Designing an antibody Fv against a DUF3263 protein

The target is a DUF3263 domain-containing protein from Jatrophihabitans sp.

Target sequence: MEHDHPTDAELITYAGRFYRRPGAREQAVRAELRLSATRFWQLVIAVLDSPGRIAALPQDLWPVVKRLDEERLRRMPKAG

Starting Fv, with the heavy chain (HC) and light chain (LC) each numbered sequentially: VH: EVQLVQSGAEVKKPGESLKISCKGSGYTFTDYYIHWVRQAPGQRLEWMGSIYAGTGTPAYNQKFKDRFVFSLDTSVSTAYLQISSLKAEDTAVYYCARWVGLSRIYWGQGTTVTVSS VL: DIQMTQSPSSVSASVGDRVTITCSASQGGKPILNWYQQKPGKAPKLLIYHTSSLASGVPSRFSGSGSGTDFTLTISSLQPEDFATYYCQYIGPNDETFGGGTKLEIK

Predicted starting complex, target first:
Amino acid sequence: MEHDHPTDAELITYAGRFYRRPGAREQAVRAELRLSATRFWQLVIAVLDSPGRIAALPQDLWPVVKRLDEERLRRMPKAG
Amino acid sequence: EVQLVQSGAEVKKPGESLKISCKGSGYTFTDYYIHWVRQAPGQRLEWMGSIYAGTGTPAYNQKFKDRFVFSLDTSVSTAYLQISSLKAEDTAVYYCARWVGLSRIYWGQGTTVTVSS
Amino acid sequence: DIQMTQSPSSVSASVGDRVTITCSASQGGKPILNWYQQKPGKAPKLLIYHTSSLASGVPSRFSGSGSGTDFTLTISSLQPEDFATYYCQYIGPNDETFGGGTKLEIK
């Protein structure tokens, strides 16, 4: 009945971790968090778009959040 | 371009209810939260809560968990705020907003609600 | 509950002046602290997020600083378009609270 899912801190940790090989993050996420790459990034984005959930993170993850936010905004199309 | 367009001004009497709409365009509506914020005349802004458009899961500020209901119609990319049992103190401008990360917010134009007998 | 005390409630200043606005939280913590500018009849505009980071398109004359309970917005050389009301916003894990506002008026 209860759902087994990663914490917000776990999601951000894996999203920010450096991986040398292509696909290594996705492999780790599937093996360790039991998430597909698509589901993993959906969950990460939901955290990034919720300032209250960000505020609940351990403070050492806030630089990771800021970097992920900046990288994501650089990849978005400009408004008109 | 990204836009949030809200329904028009409302004048209501105490005890009535209303439903404000917030239609999103120019982005994938189901990927983002919609936040609701109100501002009574001459007063500070108040965060009312949010709803994730991907699941319809709402989160309410404790102050607003009674009488205020967030909902969605994803087929028309629209979020709704329903207020029941209106009180004079509900007189305010109501905004919807979409956060993108920490650093960007798209706001609706605001919906003015006046509740008077 | 976190209370945010914003000061001053109003300030009268001239173009070219340096203006400082402060917000103090009733308790310490690890908030996300934002600053907004609001003109009459308009939605707020994000100026500063996360204490000191400038939002896109915001002029560099705006800056933010602070830690713990005390936070500051500074406008280094006031321009005519800067006359508005300014709000801070504290976002904690269980709290989100705006300051009472500072109305910045032309002298």

All structures and binding effects here are computed rather than measured, and they may be mistaken.

Trial 1. The swap is HC V100->I, in CDR-H3. Put simply, the binder is predicted to stick to the target about as tightly as before. Valine rests against target M76, and isoleucine, one carbon larger, keeps that contact and reaches target L73. HC L102 also picks up target P51, and HC R104 settles against target L73. The added contacts bring no clear benefit, so the starting sequence remains the working design.

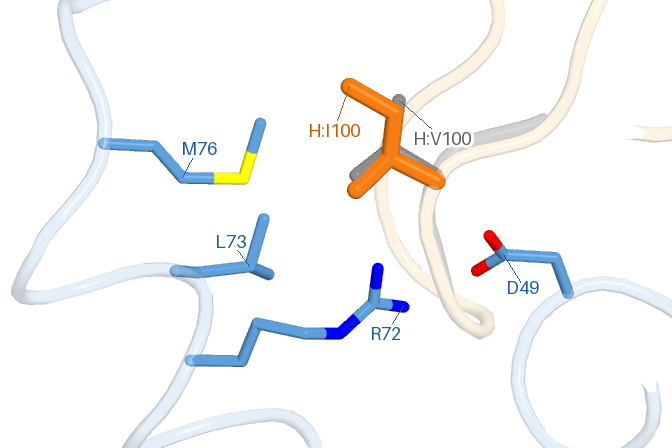
HC V100->I near target L73 and M76, with the old side chain gray, the new one orange and target residues blue. The close-ups each come from a single predicted structure, whose polar contacts are dashed; some don't hold up in repeat predictions, and the text doesn't count them.

Trial 2. The swaps are HC Y32->K in CDR-H1, LC I32->R in CDR-L1 and LC G92->D in CDR-L3. In the calculation, the set appears to be neutral. Beforehand, HC Y32 lies against target D49, LC I32 covers the nonpolar target residues P51, I54 and A55, and LC G92 grazes target G52 and A55. All three become charged, but the variant has no reliable modelled pose, so the tie is unexplained and is weak evidence that charge is tolerated. The swaps are not kept.

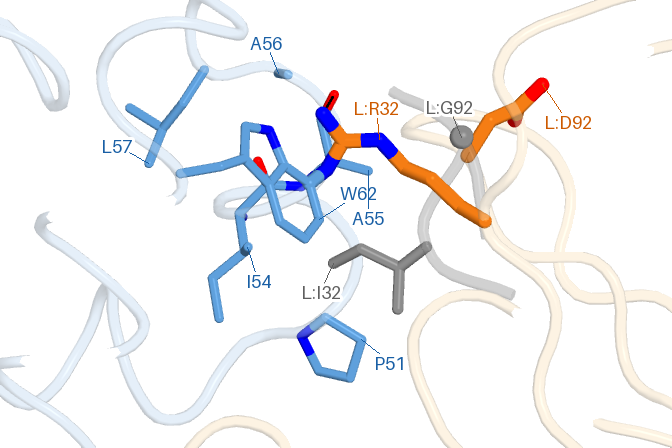
LC I32->R and LC G92->D, with target P51, I54 and A55.

Trial 3. The swap is HC G101->M, in CDR-H3. It would seem to leave predicted affinity lower. Glycine hydrogen-bonds to target D49 through its backbone, while the methionine variant cannot be placed with confidence. Having no side chain, glycine can approach a surface closely and adopt unusual backbone angles, and methionine plausibly interferes with one or both. The working design keeps glycine.

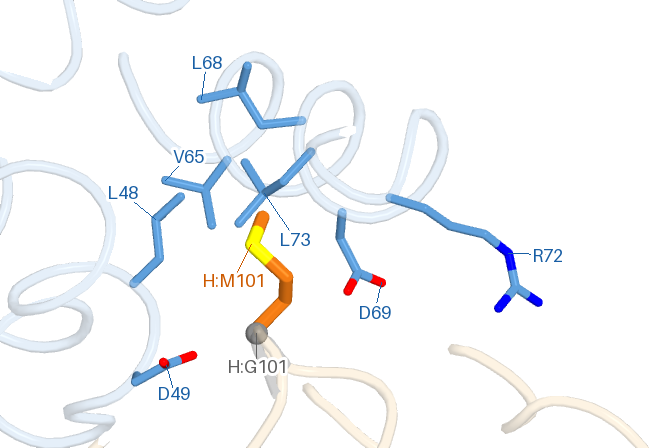
HC G101->M among target L48, D49, V65 and D69.

Trial 4. The swaps are HC Y33->I in CDR-H1, HC L102->V in CDR-H3 and LC G92->D. Next to the working design, this variant is predicted to bind worse. HC Y33 ordinarily lies on target A46 and S50 and hydrogen-bonds to target R53. HC L102 touches target I54, and its backbone bonds to target D69. Isoleucine lacks tyrosine's ring and hydroxyl, valine has less reach than leucine, and aspartate brings charge near target A55. With no dependable pose and three changes at once, the cause stays open. All are dropped.

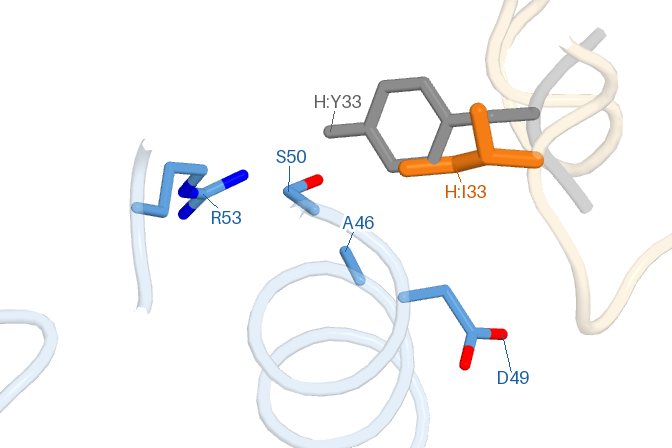
HC Y33->I beside target A46, S50 and R53.

Trial 5. The swaps are HC Y33->N, HC L102->Y and, in CDR-L3, LC P93->L. Predicted binding versus the working design: weaker. The new contacts are uncertain. Asparagine can hydrogen-bond but may be too short to reach target R53, and tyrosine may crowd leucine's place beside target I54. LC P93, which sits on target A55 and A56, gives way to a residue that restrains the loop less. Any of these could contribute, and none is kept.

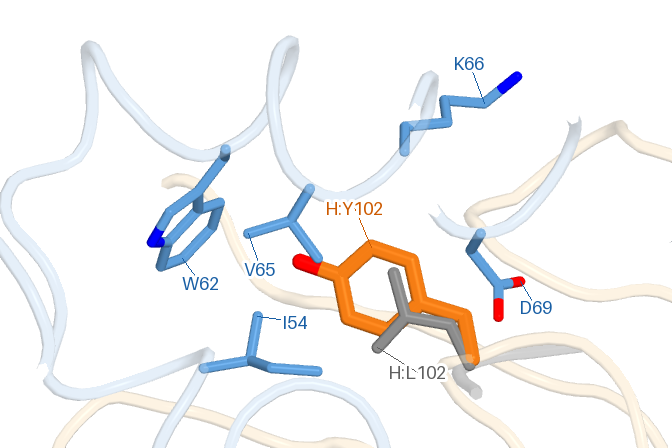
HC L102->Y near target I54, W62 and D69.

Trial 6. The swaps are LC K30->L in CDR-L1 and LC I91->S in CDR-L3. Given these, the variant is expected to fall short of the working design in binding. The lysine lies along target Q59 and the isoleucine against target P51. Leucine is a less natural neighbor for a polar glutamine, and serine offers little nonpolar surface to a proline ring. Both explanations are inferences, since no trustworthy pose emerges. The working design stands.

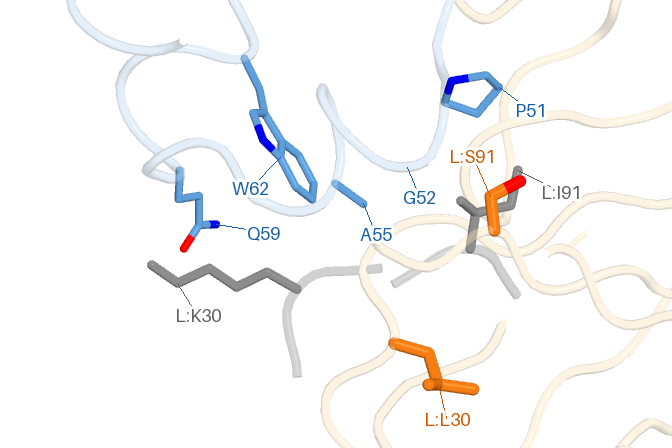
LC I91->S and LC K30->L, with target P51 and Q59.

Trial 7. The swaps are HC G101->R, HC L102->A and HC R104->N, all in CDR-H3. Put simply, the modelled binder holds the target less tightly. The original residues bond to target D49, pack against target I54 and brush target L73, respectively, and their replacements cannot be located reliably. Arginine might look like a partner for an aspartate, but it may need room that this glycine site lacks. Alanine also removes most of leucine's packing surface. The set is discarded.

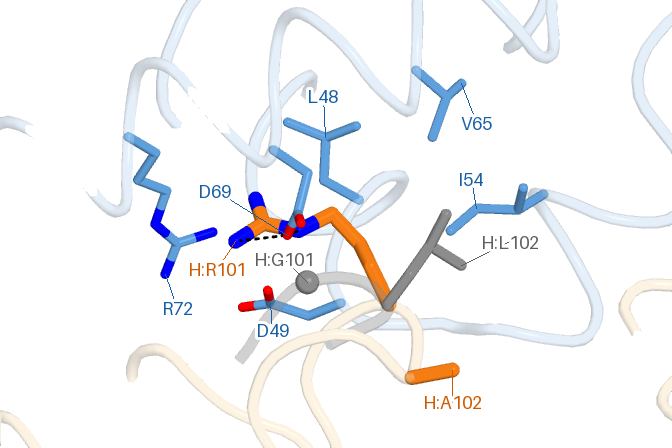
HC G101->R and HC L102->A, with target D49, I54 and D69.

Trial 8. The swaps are HC Y33->F, HC L102->I and the framework change LC Y49->V. By prediction, they appear to compromise binding. The first two look mild, yet phenylalanine lacks the hydroxyl suited to bonding with target R53, and isoleucine presents a different shape to target I54. LC Y49 has no consistent target contact, though it could support nearby loops. The variant's pose is unresolved, the effects cannot be separated, and nothing carries forward.

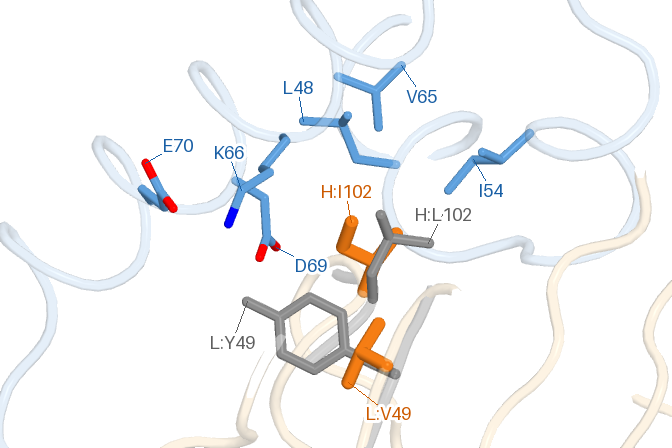
HC L102->I and LC Y49->V, with target I54, V65, K66 and D69.

Trial 9. The swaps are HC Y33->F and LC P93->F. It would seem that they leave computed affinity lower. The model gives no firm placement for either ring. As in trial 8, the hydroxyl facing target R53 is gone, and now a bulky group also replaces the compact proline on target A55 and A56. The repeated decline suggests that the hydroxyl matters, although its removal is not tested alone. The working design is unchanged.

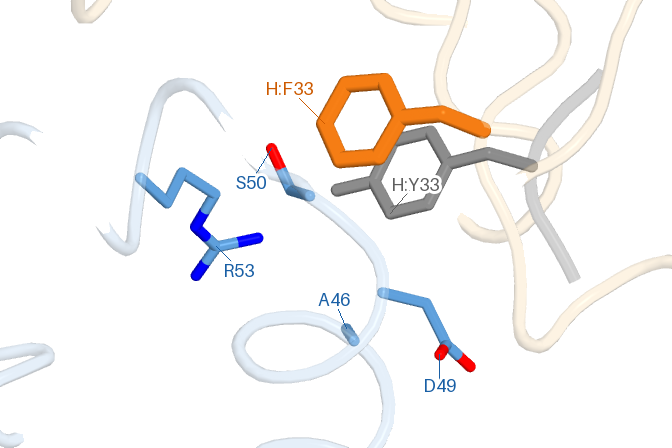
HC Y33->F beside target A46, S50 and R53.

Trial 10. The swaps are HC Y32->F, HC Y33->P and HC G101->K. Next to the working design, the variant binds worse in the model. HC Y32 and HC G101 both meet target D49 beforehand, and no credible pose shows what happens afterward. Proline removes the side chain that bonds to target R53 and constrains CDR-H1, while lysine again puts bulk where glycine was. With those changes present, we learn little about phenylalanine at HC 32. None is retained.

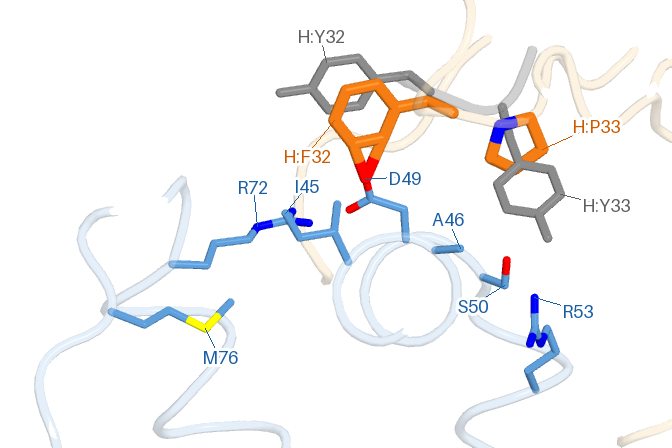
HC Y33->P and HC Y32->F, with target A46, D49, S50 and R53.

Trial 11. The swap is LC I32->P. Predicted binding versus the working design: weaker. Isoleucine spans target P51, I54 and A55, whereas the proline variant has no well-defined pose. Proline is also nonpolar, but it is shorter, restricts the backbone and lacks an amide hydrogen. Since the set containing arginine here tied in trial 2, distortion of CDR-L1 may be a better explanation than the loss of isoleucine itself. Isoleucine stays.

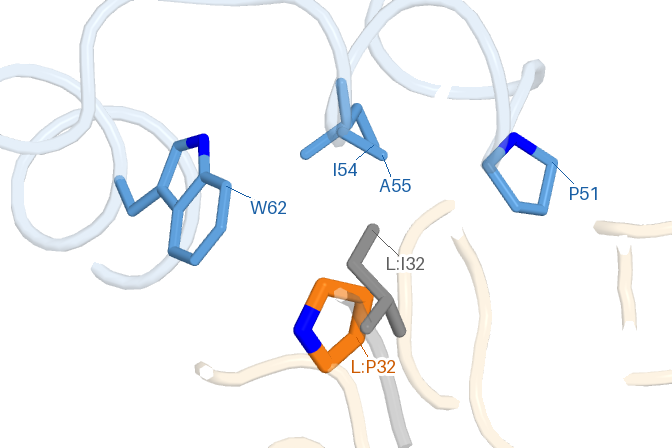
LC I32->P facing target P51, I54 and A55.

Trial 12. The swap is HC Y32->W. Given this change, the variant is expected to surpass the working design in binding. Tyrosine packs against target D49, while the larger tryptophan only skims target I45 and D49. Elsewhere, HC R104 now rests on target L73, but that also happened in trial 1 without benefit. The contacts therefore do not readily explain the gain, which may reflect a subtle adjustment of the loops. This variant becomes the working design.

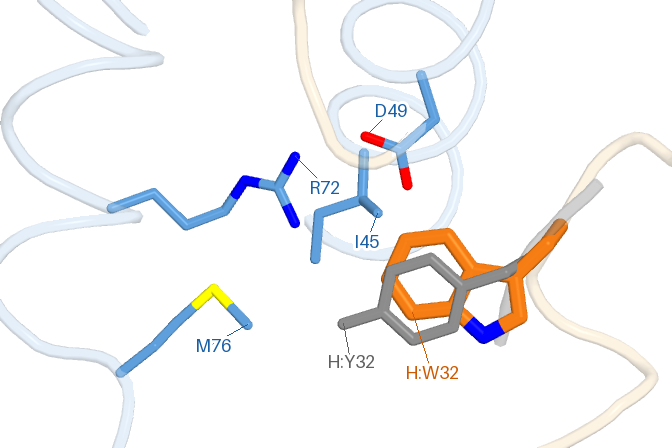
HC Y32->W near target I45 and D49.

Trial 13. The swaps are HC V100->I and, in CDR-L3, LC D95->E. Put simply, the pair is predicted to make the binder stick more tightly. Isoleucine lies on target M76 just as valine does, and neither acidic residue at LC 95 makes a lasting target contact, so the contacts offer no explanation. HC V100->I was neutral in trial 1, but the background now includes HC W32, so we cannot simply credit the glutamate. Both swaps enter the working design.

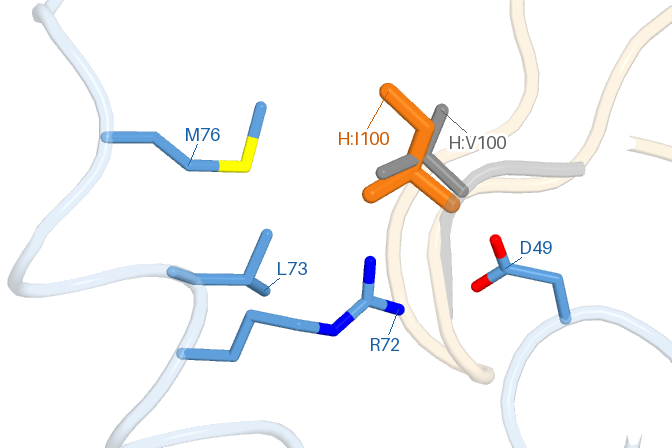
HC V100->I with target R72, L73 and M76.

Trial 14. The swaps are HC I100->V, LC G92->V and LC P93->M. In the model, they appear to boost binding. The restored HC V100 still touches target M76, and LC V92, like glycine, only grazes target G52 and A55. Where proline lay on target A55 and A56, methionine packs against target R53, whose long side chain offers some nonpolar surface. HC R98 gains a salt bridge to target D49, while LC I32 loses touch with target I54. The new contacts may outweigh the lost ones, though no single swap can take the credit. All three are carried forward.

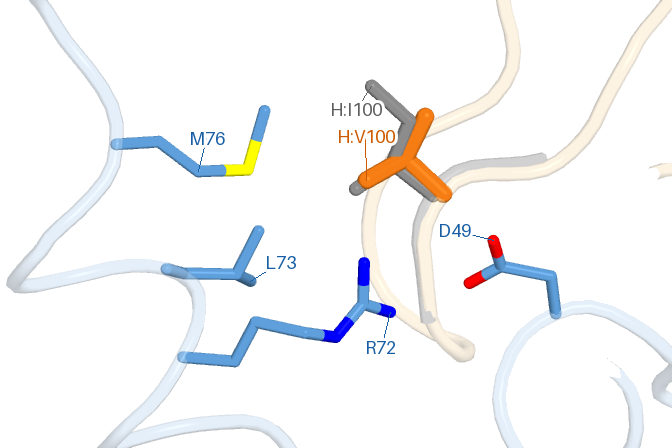
HC I100->V with target R72, L73 and M76.

Trial 15. The swaps are HC R104->L and LC I91->D. It would seem that they leave predicted affinity far lower. In the working design, HC R104 lies against target L73 and LC I91 against target P51, but the variant cannot be positioned with any assurance. Aspartate beside the proline would probably bury a charge, losing its water without gaining a partner. That fits the decline in trial 6, which included serine here, although the loss of arginine may also matter. Both swaps are rejected.

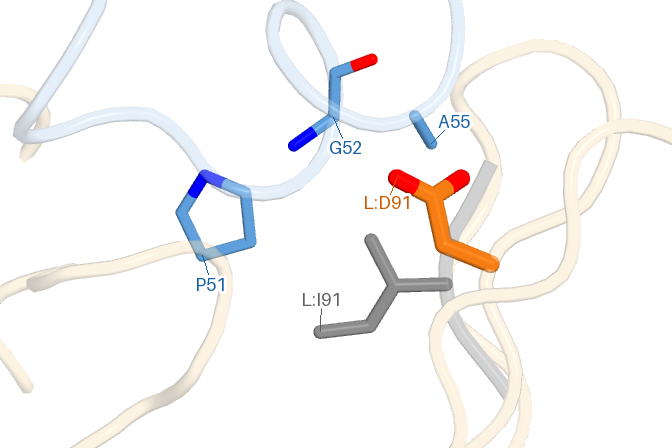
LC I91->D, laid onto the earlier design's pose, with target P51, G52 and A55.

The best design overall comes from trial 14 and differs from the start by HC Y32->W, LC G92->V, LC P93->M and LC D95->E. It is predicted to bind far better than the starting Fv, and its interface is modelled with moderate confidence.

Final sequence: VH: EVQLVQSGAEVKKPGESLKISCKGSGYTFTDWYIHWVRQAPGQRLEWMGSIYAGTGTPAYNQKFKDRFVFSLDTSVSTAYLQISSLKAEDTAVYYCARWVGLSRIYWGQGTTVTVSS VL: DIQMTQSPSSVSASVGDRVTITCSASQGGKPILNWYQQKPGKAPKLLIYHTSSLASGVPSRFSGSGSGTDFTLTISSLQPEDFATYYCQYIVMNEETFGGGTKLEIK

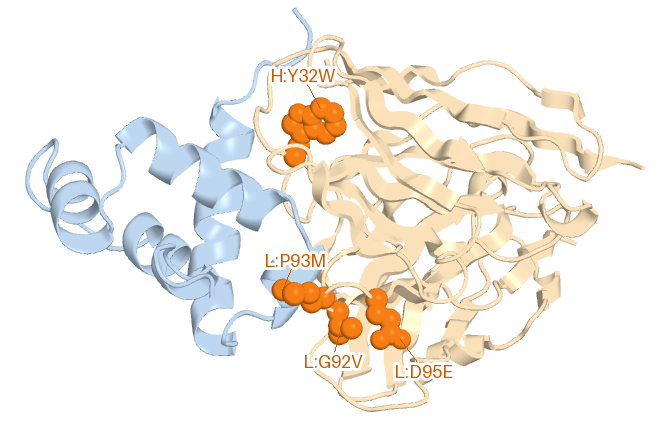
The whole final complex, with the target pale blue, the binder pale orange and the side chains that differ from the start as orange spheres.

What does this target want from a binder? The predictions favor nonpolar cover for target P51, supplied by HC W99, HC L102, LC I32 and LC I91, with HC L102 also reaching target I54 and W62. Polar partners surround this patch. Target D49 takes a salt bridge from HC R98 and a backbone hydrogen bond from HC G101. Target R53 takes a hydrogen bond from HC Y33 and packing from LC M93, while target D69 bonds to HC S103 and target W62 to LC H50. Further contacts pair HC Y52 with target A46, LC K30 with target Q59, HC R104 with target L73, and valine or isoleucine at HC 100 with target M76.

The clearest single-swap preferences in the predictions are tryptophan over tyrosine at HC 32, glycine over methionine at HC 101 and isoleucine over proline at LC 32. Less directly, since the evidence comes from combined swaps, they favor keeping tyrosine at HC 33 and leucine at HC 102, and avoiding long side chains at HC 101 and small polar or acidic ones at LC 91.